Shaping a nanobody against an SseB family protein

The starting design is a nanobody of 114 residues, modelled against an SseB family protein from Absicoccus. All structures and binding effects described here are computed predictions, not measurements.

Target sequence: MLRAVWLFFTRRVMSLTNQIQSYMQEPTKTKLADTLILLCQNSLWMPMTILPKSGIKKVPDELIKGDRSYIPLFTDRKEIKDAYYNEFFWVRVSLPDLVDQYDAFVIDPFTTNFVIEKDLIEVIRQSRKEE

Starting design: QVQLVESGGGLVQAGGSLRLSCAASGSISDIESMGWYRQAPGKQRELVAAINSGGKAVYADSVKGRFTLSRDNAKNTVYLQMNSLKPEDTAVYYCNVFSIRDYWGQGTQVTVSS

Predicted complex (target, then binder):
Amino acid sequence: MLRAVWLFFTRRVMSLTNQIQSYMQEPTKTKLADTLILLCQNSLWMPMTILPKSGIKKVPDELIKGDRSYIPLFTDRKEIKDAYYNEFFWVRVSLPDLVDQYDAFVIDPFTTNFVIEKDLIEVIRQSRKEE
Amino acid sequence: QVQLVESGGGLVQAGGSLRLSCAASGSISDIESMGWYRQAPGKQRELVAAINSGGKAVYADSVKGRFTLSRDNAKNTVYLQMNSLKPEDTAVYYCNVFSIRDYWGQGTQVTVSS
Repeated sequence: MLRAVWLFFTRRVMSLTNQIQSYMQEPTKTKLADTLILLCQNSLWMPMTILPKSGIKKVPDELIKGDRSYIPLFTDRKEIKDAYYNEFFWVRVSLPDLVDQYDAFVIDPFTTNFVIEKDLIEVIRQSRKEE
Repeated sequence: QVQLVESGGGLVQAGGSLRLSCAASGSISDIESMGWYRQAPGKQRELVAAINSGGKAVYADSVKGRFTLSRDNAKNTVYLQMNSLKPEDTAVYYCNVFSIRDYWGQGTQVTVSS
């Protein structure tokens, strides 16, 4: 009982990261839908910096990929390199709360590197409205 | 969810010191970064100091060298040591756990008389 419960809890904590890895390795529409559902139901880490001029405004970090910038979000503390973690101030966020303000994200950029933009952002926006 | 308990405000003469405390309770996984903001009458709320779970702290230029922010991760508590207080430091001081949503407690009044 206790070992089975502990293994179940551990499996639940890792299921979001494993779900993303599964989708990235073998993409299907079903895996994508399941991945988006889990992403939207889970708290993610977002790196914040404080603009140096006055210390008043907090803004997310951005990663440049080609000609676009992406807000990095992390599924687990273990997905964040220690040097990067120590560089920023962190918040816990829900992806559905962000999609009105930002339109490009990268999930776990140091591992799975799952990009969310345009079409996927709109899917997330529409799923909130249909509730 | 996280609850914040602020303490340590009061009335002090210029040149004096105060120590503010903020204890956070709730899920530890939700408490990554904490800070103090202040708001004087007729002014916008401003960040005073912030500290991450690794102990990195930043300060507003107006308080650098006079204020020190520290953190006890075991107690989920931050402390703002305010030295060499000036009348310009008079404000309501608010503790904050960094979040996309702005949660503000009632705050604690700091009044510095000349």

Numbering runs sequentially along each chain, without an antibody numbering scheme. The binder lies across the target's strands. In CDR1, Asp30 forms a salt bridge with target Arg92, while Glu32 rests against target Trp45, Trp90 and Arg92. CDR2 gathers around target Phe89 and hydrogen-bonds to Tyr85. In CDR3, Phe98 covers target Ile50, Lys58, Phe89 and Val91, and Ile100 reaches target Leu98. Each step mutates the incumbent, the best design so far, and is compared with it.

Is predicted binding lower or higher after mutating Asn96 to Arg in CDR3?

Result: Lower, so the starting design stays. Asn96 only grazes target Lys58, and the Arg variant has no reliable pose. A long, positive side chain beside a lysine may bring repulsion or crowding.

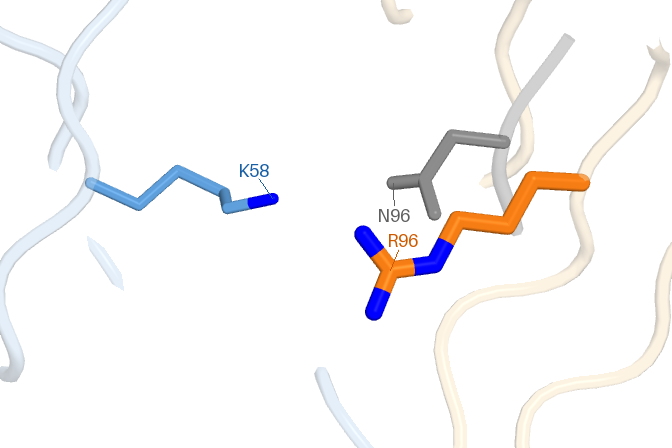
Asn96 to Arg near target Lys58, with the old side chain gray, the new one orange and target residues blue. The close-ups each come from a single predicted structure, whose polar contacts are dashed; the text counts only contacts that most of the models share.

What consequence do Ser29 to Gln and Ser33 to Leu, both in CDR1, have for binding?

Result: Predicted binding weakens, and both are dropped. The Ser29 backbone hydrogen-bonds to target Arg92, while Ser33 sits against target Phe89 and hydrogen-bonds to the Trp90 backbone. The variant cannot be placed with confidence. Leucine lacks serine's hydroxyl and needs more room, but either mutation could be responsible.

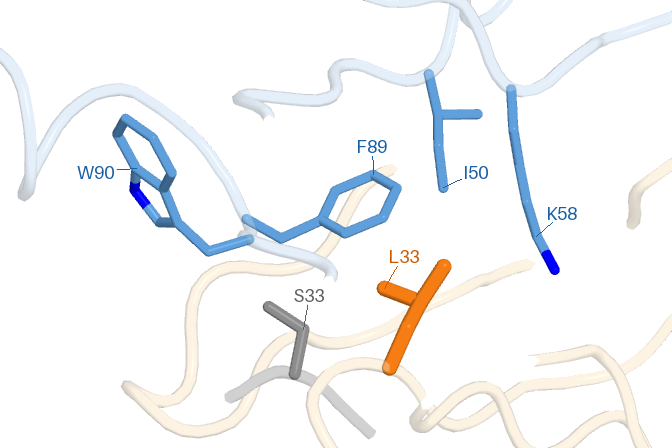
Ser33 to Leu with target Ile50, Lys58, Phe89 and Trp90.

If Ala50 to Gly in CDR2 and Ser99 to Lys in CDR3 were adopted, would they be worth keeping?

Result: No, predicted binding declines sharply. Ala50 presses its methyl group against target Phe89, and Ser99 just brushes target Val91. Glycine removes that methyl, while lysine brings charge near a nonpolar residue. Either could hurt, and no dependable pose emerges.

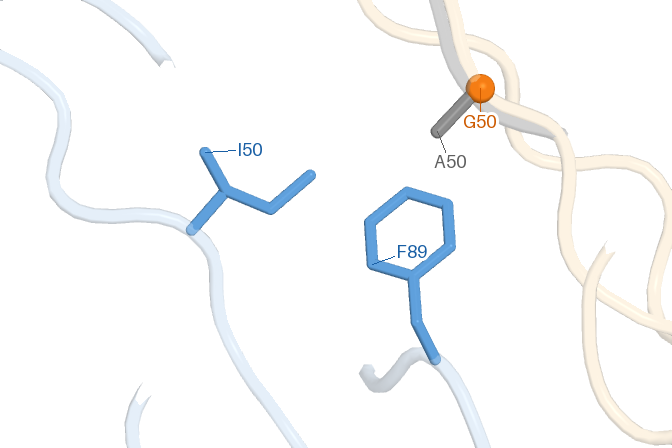
Ala50 to Gly with target Ile50 and Phe89, the variant overlaid on the earlier design's pose.

Should Glu32 to Asp in CDR1, together with Val58 to Leu in CDR2, be a priority when choosing binders to make?

Result: Yes, predicted binding rises greatly, and this becomes the incumbent. Asp32 keeps the hydrogen bond to target Tyr85 and packs among Trp45, Tyr85 and Trp90, giving up glutamate's bond to Trp45 and its contact with Arg92. Leu58 extends from target Phe89 to Ile50. Nearby, binder Ser33 gains contact with Trp90, Asn52 settles against Tyr85, and Ser53 adds a backbone hydrogen bond to Tyr85. The shorter acid may let the loops sit closer, though the gain belongs to the pair.

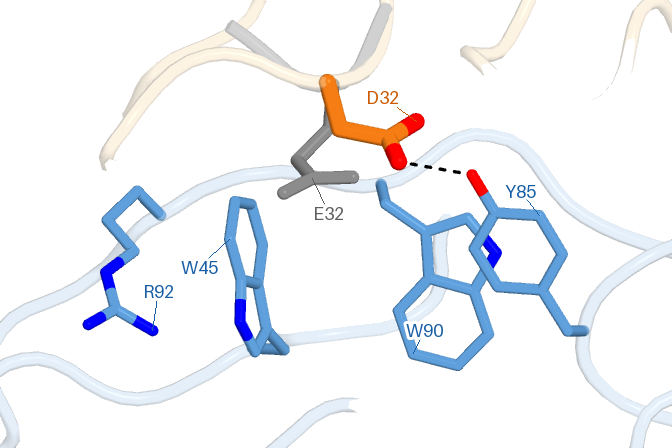
Glu32 to Asp with target Trp45, Tyr85, Trp90 and Arg92.

Is it true that Ile100 to Leu in CDR3 would leave binding unaffected?

Result: No, predicted binding rises, and Leu100 joins the incumbent. Both side chains lie against target Val93 and Leu98, so the contacts alone do not explain the gain. Leucine branches farther from the backbone and may fit this nonpolar patch more comfortably.

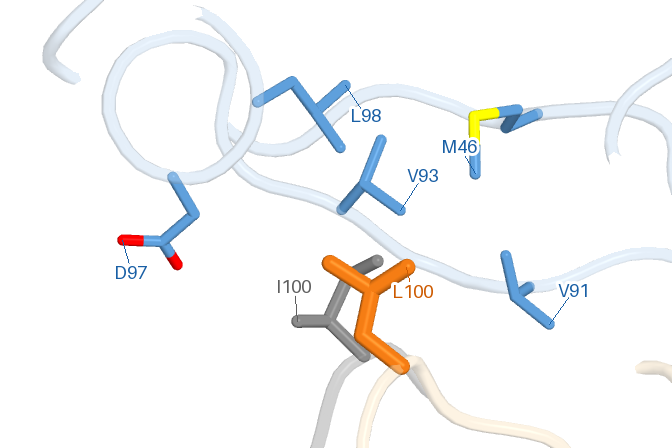
Ile100 to Leu with target Met46, Val91, Val93, Asp97 and Leu98.

Does Ser29 to Ala in CDR1 move predicted binding down or up?

Result: Neither; it is essentially the same, and Ser29 stays. In the incumbent this serine only skims target Trp45, as does alanine. Its hydroxyl appears dispensable.

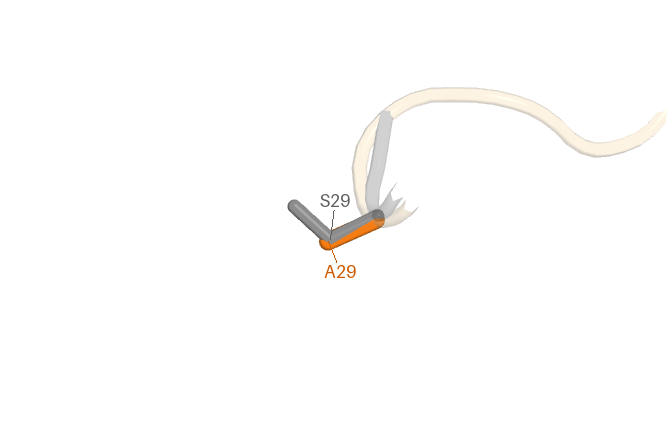
Ser29 to Ala, with no target residue close enough to draw.

What happens to binding when Ser29 to Ala is combined with Phe98 to His in CDR3?

Result: Predicted binding becomes much weaker, the pose is uncertain, and the incumbent stands. Since Ala29 alone makes little difference, His98 is the likely cause. Phe98 lies against target Ile50, Lys58 and Phe89, and a smaller, more polar ring probably covers this largely hydrophobic surface poorly.

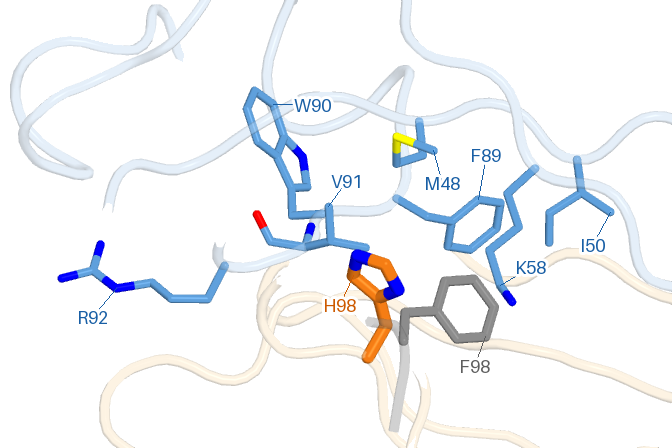
Phe98 to His amid target Ile50, Lys58, Phe89 and Val91, the variant overlaid on the earlier design's pose.

Would Ser33 to Gly in CDR1 and Leu100 to Tyr in CDR3 be worth adopting?

Result: No, predicted binding declines steeply. Gly33 loses serine's contact with target Phe89 and its hydrogen bond to the Trp90 backbone, although binder Asp32 now bonds to that backbone. Tyr100 keeps target Val93 and Leu98 and adds Asp97, with a hydrogen bond to its backbone. Meanwhile, CDR2 loses contacts with target Tyr85 and Phe88. New bonds in one place may not repay loosening in another, but neither mutation is isolated.

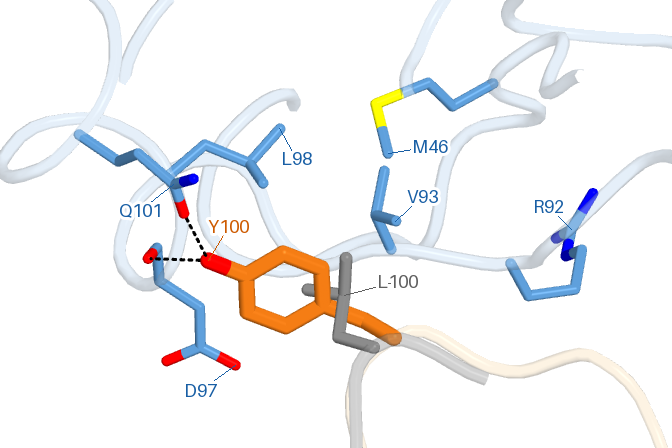
Leu100 to Tyr with target Val93, Asp97, Leu98 and their neighbors.

Do Leu58 to Thr in CDR2 and Ser99 to Ile in CDR3 deserve priority?

Result: No, predicted binding falls a long way, and both are set aside. Leu58 lies on target Ile50 and Phe89, where threonine would offer less nonpolar surface. Isoleucine adds bulk where Ser99 hardly meets target Val91. Without a trustworthy pose, both explanations remain guesses.

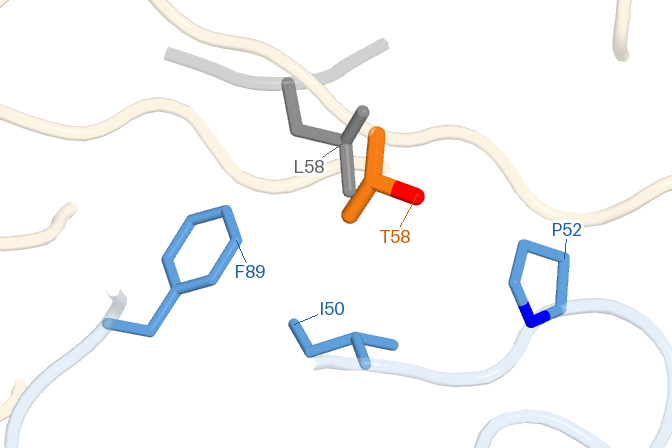
Leu58 to Thr with target Ile50, Pro52 and Phe89.

Would binding be unaffected by Asp32 to Glu in CDR1 along with Leu100 to Val in CDR3?

Result: No, predicted binding drops heavily, and the incumbent holds. Glu32 forms a salt bridge with target Arg92 but leaves Tyr85, and the shorter Val100 keeps target Val93 but loses Leu98. Binder Asn96 gains a hydrogen bond to target Lys58, while Ser33 loses packing on Trp90, Ser53 its backbone bond to Tyr85, and Lys56 its contact with Glu87. This fits a preference for aspartate at 32, though valine could share the blame.

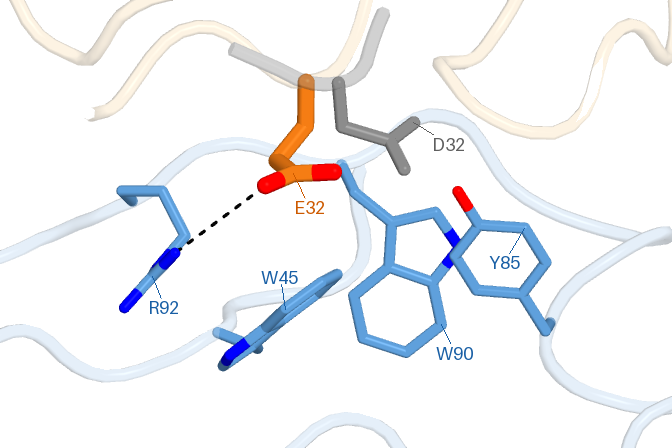
Asp32 to Glu with target Trp45, Tyr85, Trp90 and Arg92.

Is predicted binding lower or higher with Ser33 to Ala in CDR1 and Ala50 to Ser in CDR2?

Result: Far lower, with no convincing pose, so neither is kept. Both original residues touch target Phe89. The pair removes the hydroxyl suited to bonding with the target Trp90 backbone and puts another beside a hydrophobic ring. Polarity probably matters here as well as size.

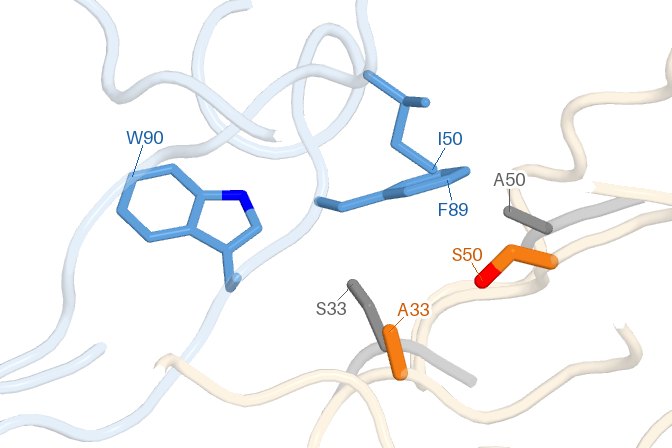
Ser33 to Ala and Ala50 to Ser with target Ile50, Phe89 and Trp90.

What consequence do Lys56 to Phe and Leu58 to Val, both in CDR2, have for binding?

Result: Predicted binding becomes stronger, and the pair enters the incumbent. Lys56 lies along target Glu87, Phe88 and Phe89; Phe56 keeps these and adds Asn86. Val58, the original residue, holds target Phe89 but gives up Ile50, and binder Ser33 loses some contact with Trp90. A broad ring beside the target's phenylalanines plausibly supplies the gain, although it is not tested alone.

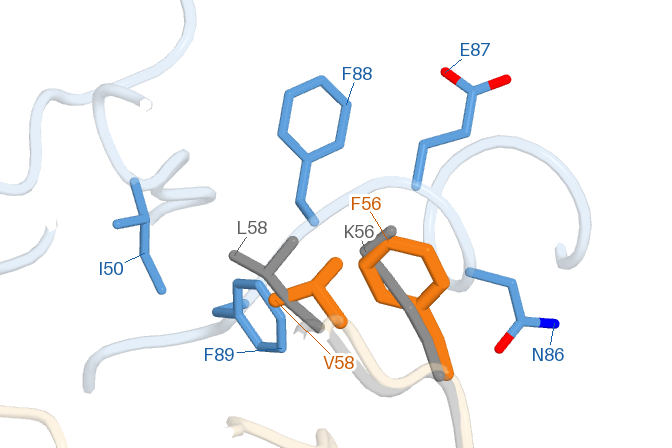
Lys56 to Phe and Leu58 to Val with target Ile50, Asn86, Glu87, Phe88 and Phe89.

If Ala57 to Thr in CDR2 and Ser99 to Gly in CDR3 were adopted, would they earn their place?

Result: Not especially; predicted binding barely changes, and the incumbent remains. Position 57 has no lasting target contact with either residue, and position 99 still only grazes target Val91. In the framework, Tyr37 gains a hydrogen bond to target Lys58, and Leu47 a backbone bond to target Gly55, without evident benefit.

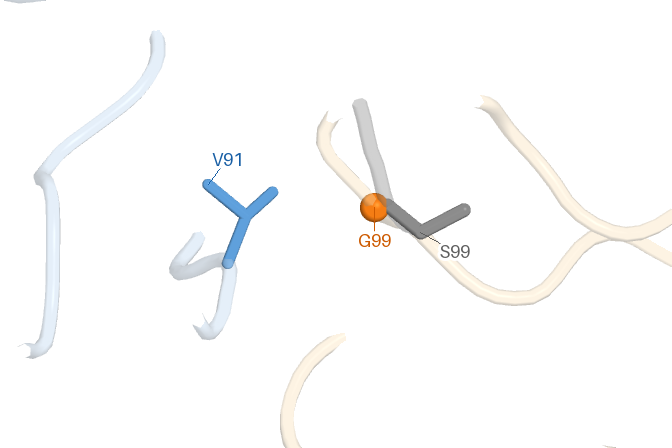
Ser99 to Gly beside target Val91, in the variant that also carries Thr57.

Should Ser99 to Gly be prioritized on its own?

Result: There is no particular reason; predicted binding is about the same, so Ser99 stays. Glycine brushes target Val91 as lightly as serine does, suggesting that this side chain contributes little.

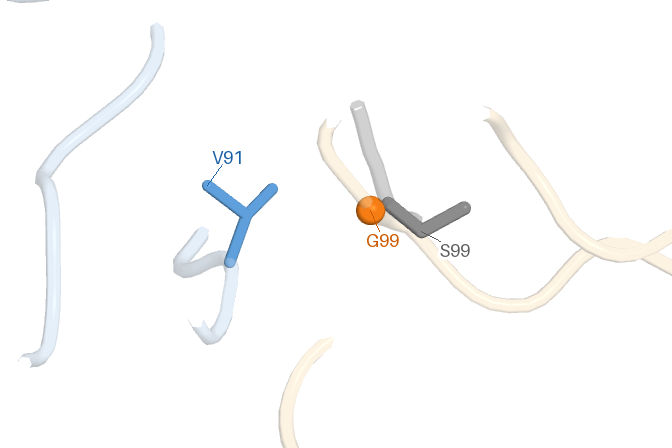
Ser99 to Gly alone, beside target Val91.

Is it true that Ala57 to Thr alone would leave binding unaffected?

Result: Yes, predicted binding is essentially unaffected, and Ala57 stays. Neither residue steadily touches the target. The backbone bond between binder Leu47 and target Gly55 reappears, showing that an extra hydrogen bond need not improve a design.

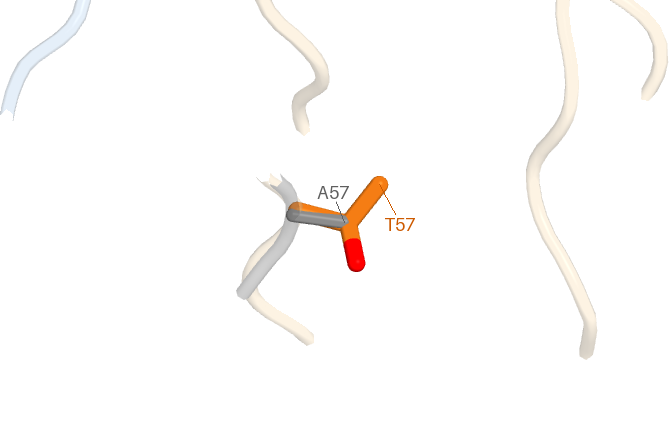
Ala57 to Thr, with no target residue near enough to show.

Is predicted binding lower or higher after Ser53 to Tyr and Gly54 to Val in CDR2?

Result: Lower, and both are discarded. Ser53 and Gly54 hydrogen-bond to target Tyr85. Tyr53 scarcely reaches it, and Val54 trades its bond for packing on Tyr85 and Asn86. Binder Asn52 also loses packing on Tyr85, and framework Arg45 leaves target Ile56. The added bulk probably disturbs a closely fitted turn.

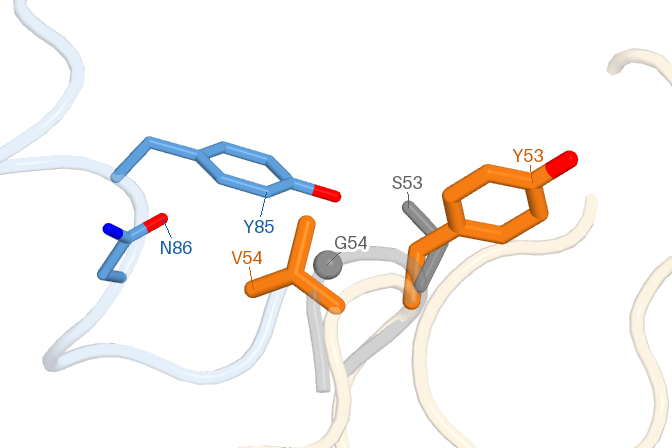
Ser53 to Tyr and Gly54 to Val with target Tyr85 and Asn86.

What follows for binding from Ser53 to Asn in CDR2 with Ser99 to Gly in CDR3?

Result: Predicted binding hardly moves, and the incumbent is retained. Asn53 loses serine's side-chain bond to target Tyr85 but preserves the backbone bond, while Gly99 again just skims target Val91. The backbone interaction seems to matter more than the hydroxyl.

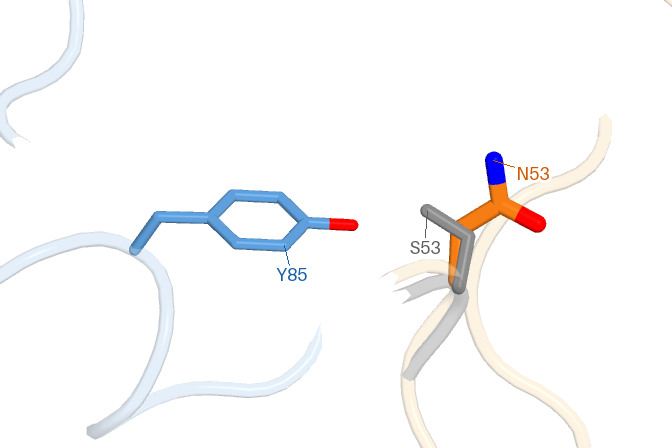
Ser53 to Asn beside target Tyr85.

The best design overall carries Glu32 to Asp, Lys56 to Phe and Ile100 to Leu, with Val58 restored. It is predicted to bind far better than the starting design, and its interface is modelled with confidence.

Final design: QVQLVESGGGLVQAGGSLRLSCAASGSISDIDSMGWYRQAPGKQRELVAAINSGGFAVYADSVKGRFTLSRDNAKNTVYLQMNSLKPEDTAVYYCNVFSLRDYWGQGTQVTVSS

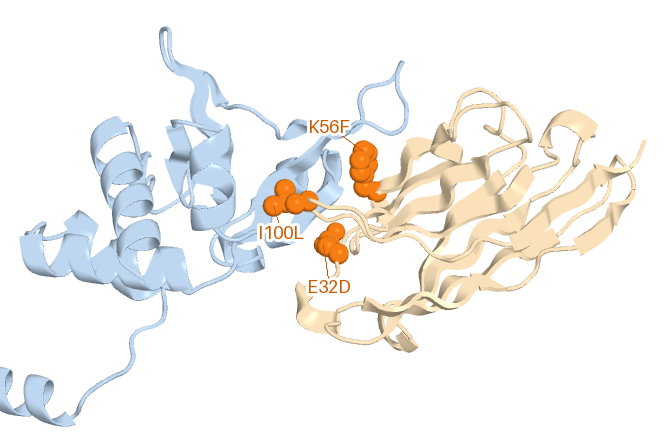
The final complex, with the target pale blue, the binder pale orange and side chains that differ from the start as orange spheres.

The predictions favor close nonpolar packing around target Phe89, supplied by binder Ala50, an aromatic Phe56, valine or leucine at 58, and Phe98. They favor leucine at 100 against target Val93 and Leu98. On the polar side, they favor a short Asp32 among target Trp45, Tyr85 and Trp90, Ser33 bonded to the Trp90 backbone, and a compact turn at 52 to 54 that hydrogen-bonds to Tyr85. Binder Asp30 and Asp102 form salt bridges with target Arg92 and Lys58, though their value is untested.

Positions 29, 57 and 99 tolerate the small substitutions tried. The predictions disfavor arginine at 96 and histidine at 98. With less certainty, since the evidence comes from paired mutations, they also argue against replacing Ser33 or Ala50, placing threonine at 58, enlarging 99, or crowding the turn at 53 and 54.